# Reviewing nanobody edits against FliW

A phenylalanine, preceded by a proline and a valine, marks a hydrophobic loop on the flagellar assembly factor FliW from a Candidatus Pacearchaeota archaeon. This loop and the neighbouring strands form the site for a 115-residue nanobody. All structures here are computed, as is every judgement that an edit strengthens, weakens or preserves binding; nothing is measured.

Target sequence, possibly one domain of the protein: MKVIGFNFNKVSIEKKTEDFKEIKVNAPSIDIRDIKQVKSPVFSMKEDVFEVKFTYSVKYLPDIAEVSLAGSMLLVVDQKVSKELAKEWKNKKVPAEQRLFILNIIVRKATLKAIELEDELNLPTHIHIPTIKEIKDQE

Starting nanobody: EVQLVESGGGLVQTGDSLRLSCAASGSTLSKSIMAWFRQAPGKQRELVARVYSPTNIEYADFAKVRFTISRDTAKQTVYLQMSSLRPEDTAVYYCAVLEFSETYWGQGTQVTVSS

Computed backbone of the complex, before any changes:
Amino acid sequence: MKVIGFNFNKVSIEKKTEDFKEIKVNAPSIDIRDIKQVKSPVFSMKEDVFEVKFTYSVKYLPDIAEVSLAGSMLLVVDQKVSKELAKEWKNKKVPAEQRLFILNIIVRKATLKAIELEDELNLPTHIHIPTIKEIKDQE
Amino acid sequence: EVQLVESGGGLVQTGDSLRLSCAASGSTLSKSIMAWFRQAPGKQRELVARVYSPTNIEYADFAKVRFTISRDTAKQTVYLQMSSLRPEDTAVYYCAVLEFSETYWGQGTQVTVSS
Repeated sequence: MKVIGFNFNKVSIEKKTEDFKEIKVNAPSIDIRDIKQVKSPVFSMKEDVFEVKFTYSVKYLPDIAEVSLAGSMLLVVDQKVSKELAKEWKNKKVPAEQRLFILNIIVRKATLKAIELEDELNLPTHIHIPTIKEIKDQE
Repeated sequence: EVQLVESGGGLVQTGDSLRLSCAASGSTLSKSIMAWFRQAPGKQRELVARVYSPTNIEYADFAKVRFTISRDTAKQTVYLQMSSLRPEDTAVYYCAVLEFSETYWGQGTQVTVSS
């Protein structure tokens, strides 16, 4: 199973107030919204391709700010995985192995985009960015 | 809206080289899947080459040695470098781009290879 495309179609940040004494950032909320098979002449006939639509959001409490990302990825799968994925999605489920793969791709891409937006509005990043604590003497 | 315009076709002789270009507008080619197809008179459209990613490129058997697909995302352009052209390469060559779940086609450029 591999990813052959990844695109955001919603990239949004809103800082709802400048007046706050405390700020708490929650872990990101990730949701798989839709899975559907895509047909195109550009694909190999031996491979099935699925579009996975997702959301990624970060909330800054209490009601201080929100990052909202949405997008899609294209997954190439073999026919056995294709049948299982289509079957399980009828019940809005994703098999564990495919779910883990999908979530990791989303996290890698969306975390970078979210941090960029958070920094733009002078919010603390929702993940820790390392700080240099010491500089060695040159002489 | 994605729009594709092919260019660089023409009449050439057997053994010549030719570079086809596909200019894209309304698309981010670095995030798109791209392909070249060709259609000879009276035949079905067939794949020449496709790019899923810079490290995942597939060629049709007839193109593996003689043709090279590439892209310049700064210029929003896809190329097909064709060498050692043969009369059987005579066809209309089409650029195709998949963005999200939609496939977009150019109008095609004619390549004619004489004996």

Numbering is sequential along each chain, with no antibody scheme. Every edit is made in the nanobody and compared with the parent, meaning the best design so far.

## 1. Ile33Gln

Ile33, in CDR1, rests against the target's Ile4. With glutamine in its place, computed binding goes down, and the complex cannot be modelled with confidence. A polar amide is probably a poor partner for the hydrocarbon side chain of Ile4. The starting design remains the parent.

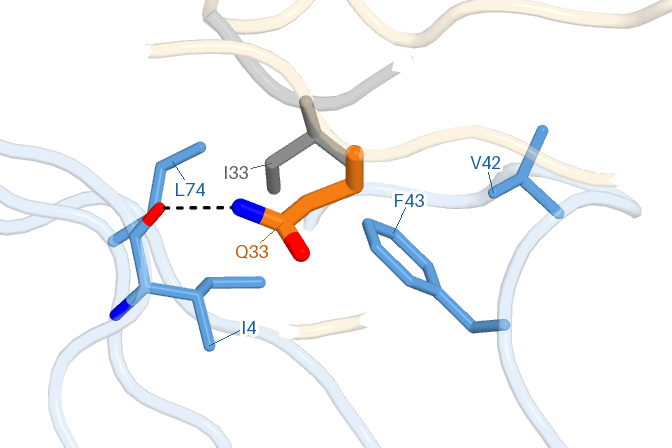
Ile33Gln near target Ile4, Val42, Phe43 and Leu74, with the old side chain gray, the new one orange and target residues blue. Here and below, any dashes link polar atoms that lie close in one sampled model; the text counts only contacts that most of the models share.

## 2. Tyr52Thr

The ring of Tyr52, in CDR2, also lies against target Ile4. Threonine leaves predicted binding about level and is not adopted. It only grazes Ile4, but the nanobody's Ile33 reaches target Phe43, and its Arg50 trades contact with Ser44 for a salt bridge to Glu47. These shifts may offset the missing ring.

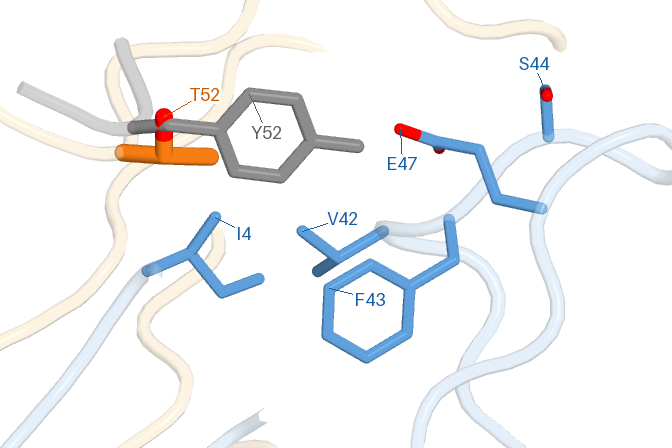
Tyr52Thr with target Ile4, Val42, Phe43, Ser44 and Glu47.

## 3. Ser101Ala

This edit removes the hydroxyl from CDR3's Ser101, which touches target Val38. Computed binding hardly moves, so the parent stands. Alanine keeps the Val38 contact, suggesting that the hydroxyl contributes little. Elsewhere, the nanobody's Phe100 picks up target Phe8, while its Leu98 loses Val42.

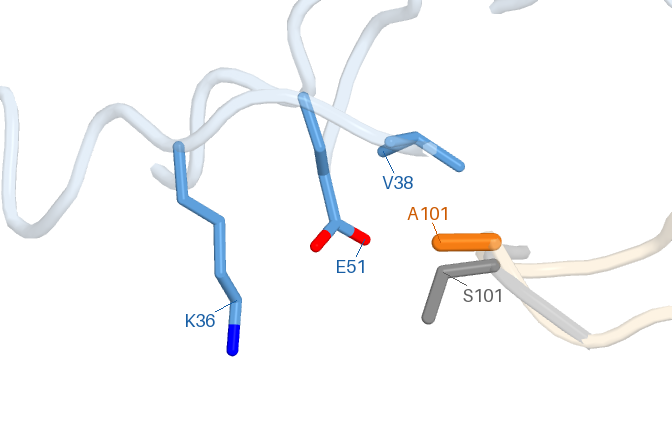
Ser101Ala with target Lys36, Val38 and Glu51.

## 4. Ala35Thr

Ala35, at the end of CDR1, just brushes Val42 in the target loop. Threonine is expected to hurt, and alanine stays. The variant has no reliable pose to inspect, but a branched, partly polar side chain may crowd the valine.

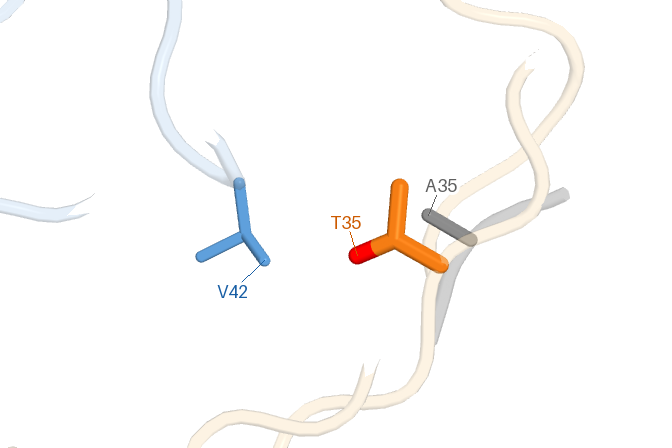
Ala35Thr beside target Val42.

## 5. Lys31Gln

Lys31, in CDR1, leans on Asn7 in the target's N-terminal strand. The glutamine variant is predicted to bind about as well and is set aside. Gln31 keeps the contact and hydrogen-bonds to Asn7 through its own backbone. The lysine's charge appears dispensable.

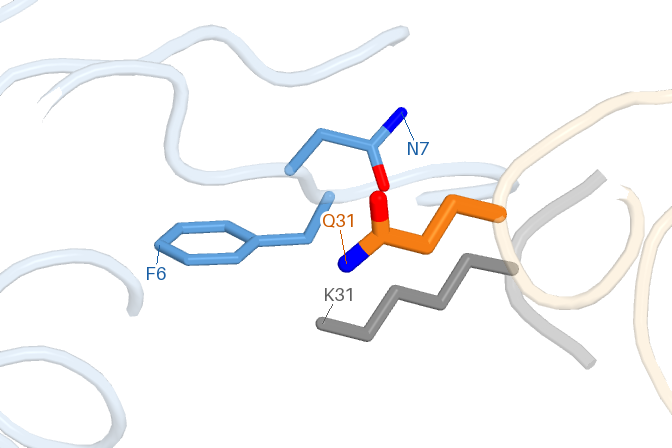
Lys31Gln with target Phe6 and Asn7.

## 6. Thr103Ser

Thr103, in CDR3, forms a hydrogen bond with target Ser40. Serine is predicted to bind worse, so threonine is retained. No dependable model of the complex emerges. Since serine still has a hydroxyl, the missing methyl is the likely cause: it may orient that hydroxyl or fill space beside target Pro41.

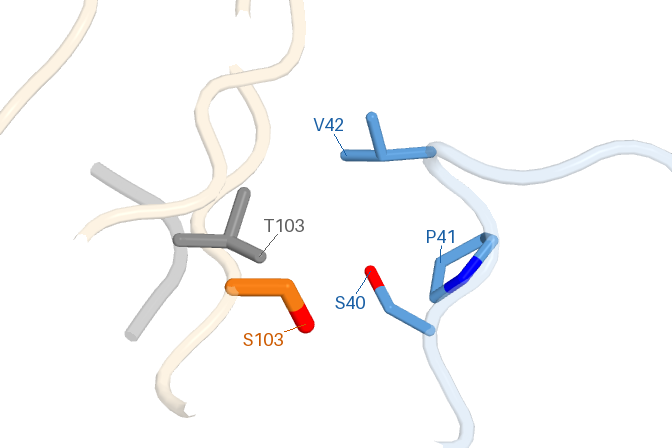
Thr103Ser with target Ser40, Pro41 and Val42.

## 7. Lys31Arg

Arginine now replaces the CDR1 lysine that lies against target Asn7. The prediction is essentially unchanged, as is the parent. Like glutamine, Arg31 touches Asn7 and bonds to it through the nanobody backbone. These long side chains seem interchangeable here, charged or not.

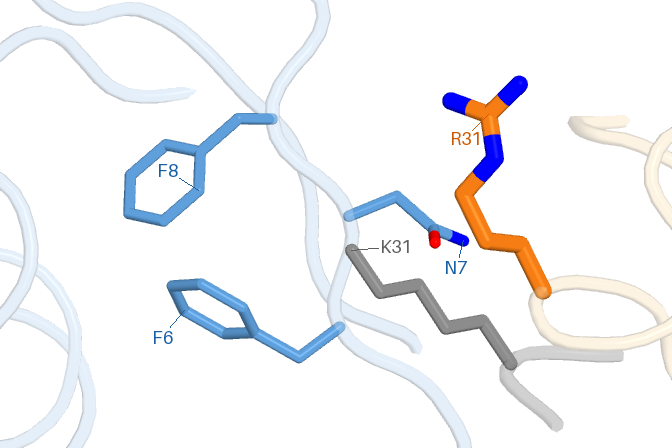
Lys31Arg with target Phe6, Asn7 and Phe8.

## 8. Ser101Arg

The small CDR3 serine beside target Val38 becomes arginine. Computed binding falls and the edit is dropped. The variant's placement is uncertain, but alanine's tolerance at this position suggests a problem of bulk or charge. Although target Glu51 is nearby, so are Lys36 and Lys53, which could repel an arginine.

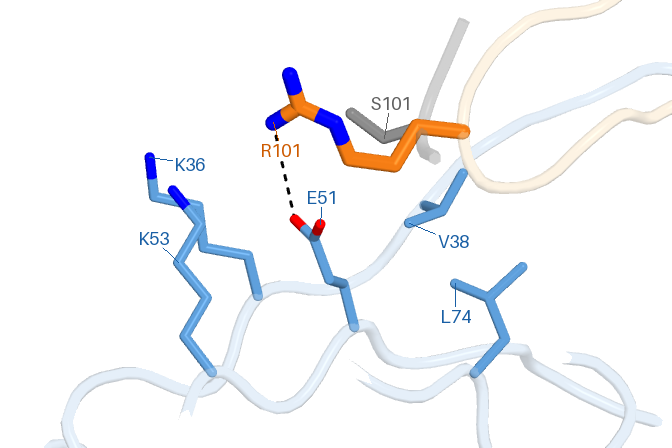
Ser101Arg with target Lys36, Val38, Glu51, Lys53 and Leu74.

## 9. Glu58Arg

Glu58, in CDR2, has no consistent contact with the target. Reversing its charge with arginine is expected to help, and this variant becomes the parent.

Arg58 forms a salt bridge with target Glu47, as does the nanobody's Arg50, which leaves Ser44. The nanobody's Ile33 gains Phe43 and its Tyr52 gains Gly5, while its Leu98 loses Val42. The Arg50 and Ile33 shifts also appear in trial 2 without a net benefit, so the likelier explanation is that position 58 now attracts Glu47 instead of presenting a like charge.

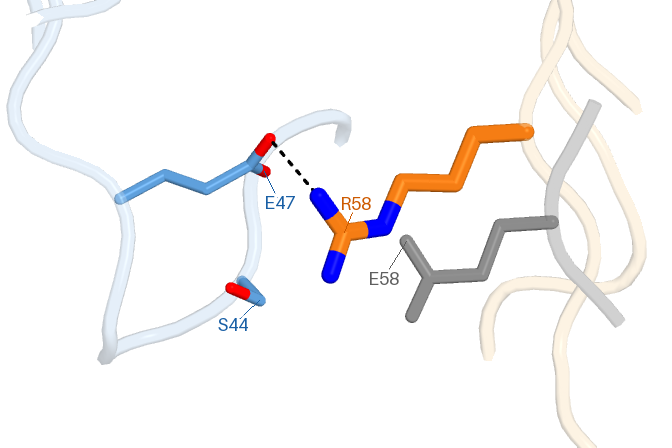
Glu58Arg with target Ser44 and Glu47.

## 10. Ala35Gln

Glutamine replaces the CDR1 alanine that lightly touches target Val42. Computed binding drops sharply, and the parent is kept. Again there is no trustworthy pose. Together with the threonine result, this suggests that the space facing Val42 is too tight or too hydrophobic for a larger, polar side chain.

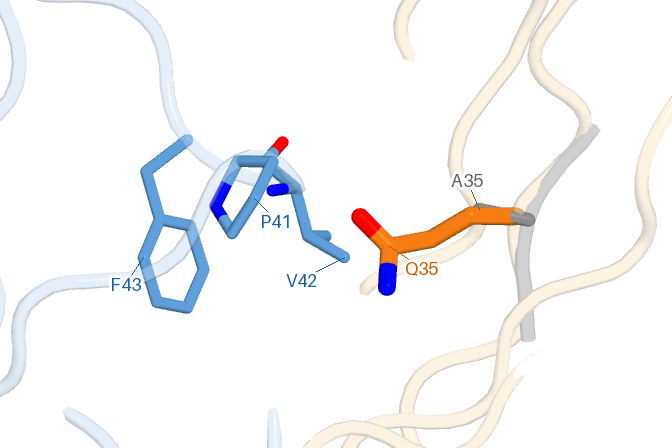
Ala35Gln, laid onto the earlier design's pose, with target Pro41, Val42 and Phe43.

## 11. Lys31Asn

In the present parent, the backbone of Lys31 hydrogen-bonds to target Asn7. With asparagine at this position, computed binding goes up, and the edit is carried forward.

Asn31 keeps that bond, settles against target Phe6 and forms a backbone-to-backbone hydrogen bond with it. The nanobody's Ser32 now bonds to Asn7, its Tyr52 reaches Val3, and its Phe100 exchanges Ser72 for Phe8. Glutamine and arginine give no such benefit in the starting design, so the shorter side chain may be what lets CDR1 draw close to the target strand.

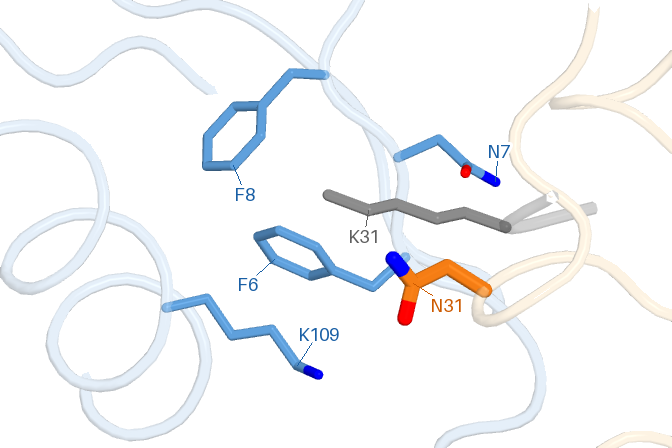
Lys31Asn with target Phe6, Asn7, Phe8 and Lys109.

## 12. Ile33Val

Ile33 now spans target Ile4 and Phe43, and valine shortens it by one carbon. Predicted binding holds roughly steady, so isoleucine stays. Val33 keeps Ile4 but loses Phe43, which the nanobody's Arg50 now touches. In CDR3, Leu98 gains target Ser40 and Phe100 swaps Phe8 for Ser72. Set beside the glutamine result, this suggests that hydrophobic character matters more than exact length.

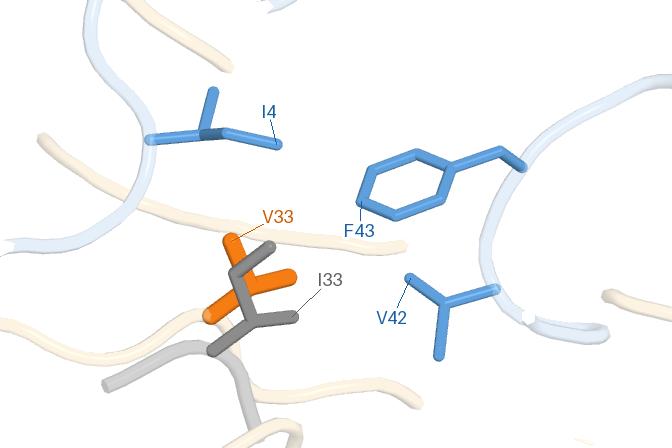
Ile33Val with target Ile4, Val42 and Phe43.

## 13. Phe100Leu

The ring of Phe100, in CDR3, covers target Asn7, Phe8 and Asn9. The leucine variant is predicted to bind far worse and is discarded.

Leu100 makes no lasting target contact, and the nanobody also loses Ser32's bond to Asn7 and Tyr52's contact with Val3. Its Asn56 gains a bond to the Val3 backbone and its Leu98 reaches Ser40, evidently without compensating. A broad, flat ring probably covers this strand better than a branched chain can.

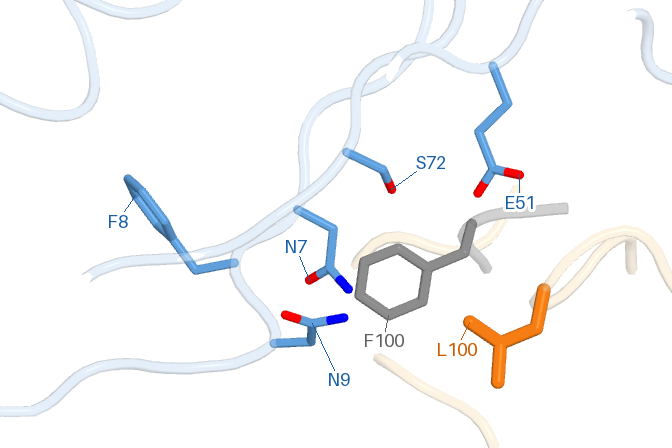
Phe100Leu with target Asn7, Phe8, Asn9, Glu51 and Ser72.

## 14. Asn56Asp

Asn56, in CDR2, skims target Val3 and Ile4. Aspartate makes little difference to computed binding and is not kept. Asp56 does form a salt bridge with target Lys2, and the nanobody's Phe100 regains Ser72. The contacts do not explain the flat result, though an exposed ion pair often gains little over the same charges in water.

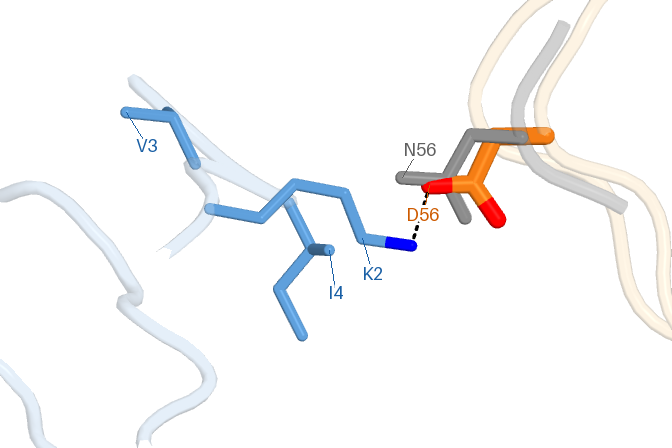
Asn56Asp with target Lys2, Val3 and Ile4.

## 15. Glu99Phe

Glu99, in CDR3, makes only glancing contact with target Asn7. With phenylalanine there, the nanobody is predicted to bind far better, making this variant the new parent.

Phe99 lies against Asn7. In CDR1, Ile33 gains a backbone-to-backbone hydrogen bond with target Ile4, and both Ile33 and Ala35 close in on Val42. The ring may seat the whole interface more snugly, although its contribution cannot be separated from the removal of glutamate's charge.

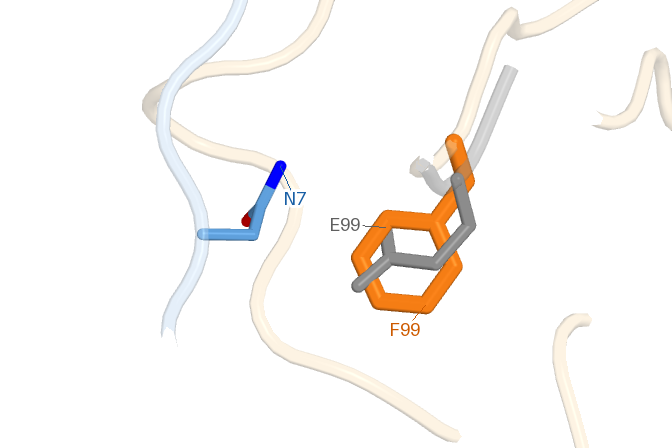
Glu99Phe beside target Asn7.

## 16. Phe100Leu

This edit returns in a parent that carries Phe99, where Phe100 touches target Asn7, Asn9 and Ser72. Computed binding goes down, less steeply than in trial 13, and phenylalanine stays.

Leu100 holds both asparagines but loses Ser72, while the nanobody's Ser101 gains a hydrogen bond to Glu51. Ile33's backbone bond to target Ile4 disappears, along with the contacts of Ala35 with Val42 and of Arg50 with Phe43. Phe99 may cushion the loss, but the ring at position 100 still seems to steady the wider interface.

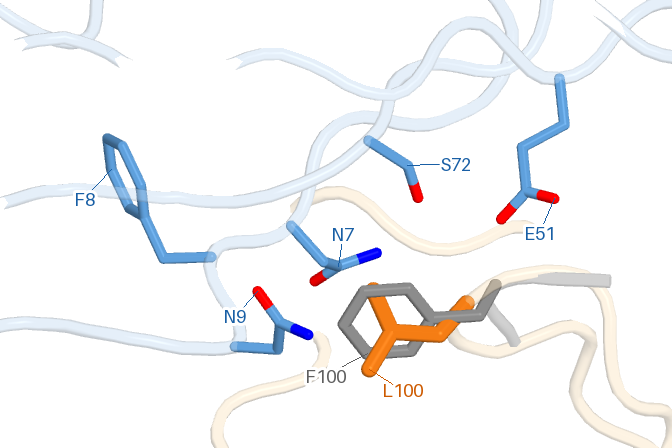
Phe100Leu in the Phe99 parent, with target Asn7, Phe8, Asn9, Glu51 and Ser72.

## The resulting design

The best design comes from trial 15 and combines Lys31Asn, Glu58Arg and Glu99Phe. It is predicted to bind far better than the start, with a confidently modelled interface.

Final nanobody: EVQLVESGGGLVQTGDSLRLSCAASGSTLSNSIMAWFRQAPGKQRELVARVYSPTNIRYADFAKVRFTISRDTAKQTVYLQMSSLRPEDTAVYYCAVLFFSETYWGQGTQVTVSS

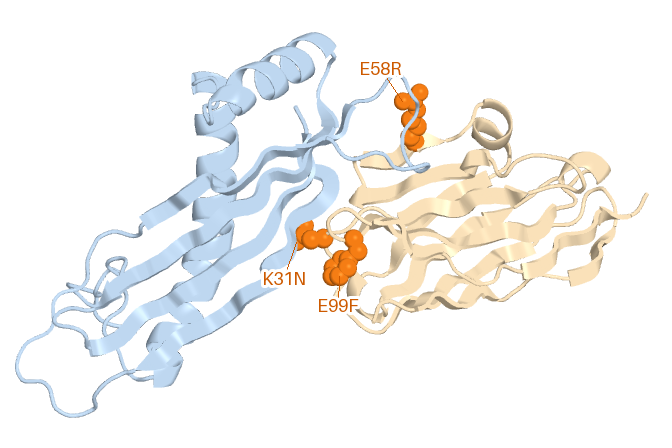
The final complex, with the target pale blue, the nanobody pale orange and side chains that differ from the start as orange spheres.

## What this target wants from a binder

Along the target's N-terminal strand, the predictions favor close backbone pairing and aromatic cover. The nanobody's Asn31 and Ile33 pair with the backbones of target Phe6 and Ile4, and its Ser32 bonds to Asn7. Phenylalanines at nanobody positions 99 and 100 both meet Asn7, with Phe100 extending to Asn9 and Ser72. Tyr52 covers target Val3 through Gly5, though threonine is tolerated in the starting design.

Around target Pro41, Val42 and Phe43, the models favor a snug hydrophobic surface: isoleucine or valine at nanobody position 33 and alanine at 35, accompanied by the unedited Phe37, Leu98 and Trp105. At the edges, they favor threonine at 103 for target Ser40 and a small residue at 101 for Val38. Positive charge suits target Glu47, which pairs with the nanobody's Arg58 and Arg50; the latter also bonds to the Val42 backbone.

The predictions argue against glutamine at nanobody position 33, larger polar residues at 35, leucine at 100, arginine at 101, serine at 103, and keeping glutamate at 58 or 99. A new salt bridge is not enough in itself, as the one to target Lys2 leaves computed binding about where it was.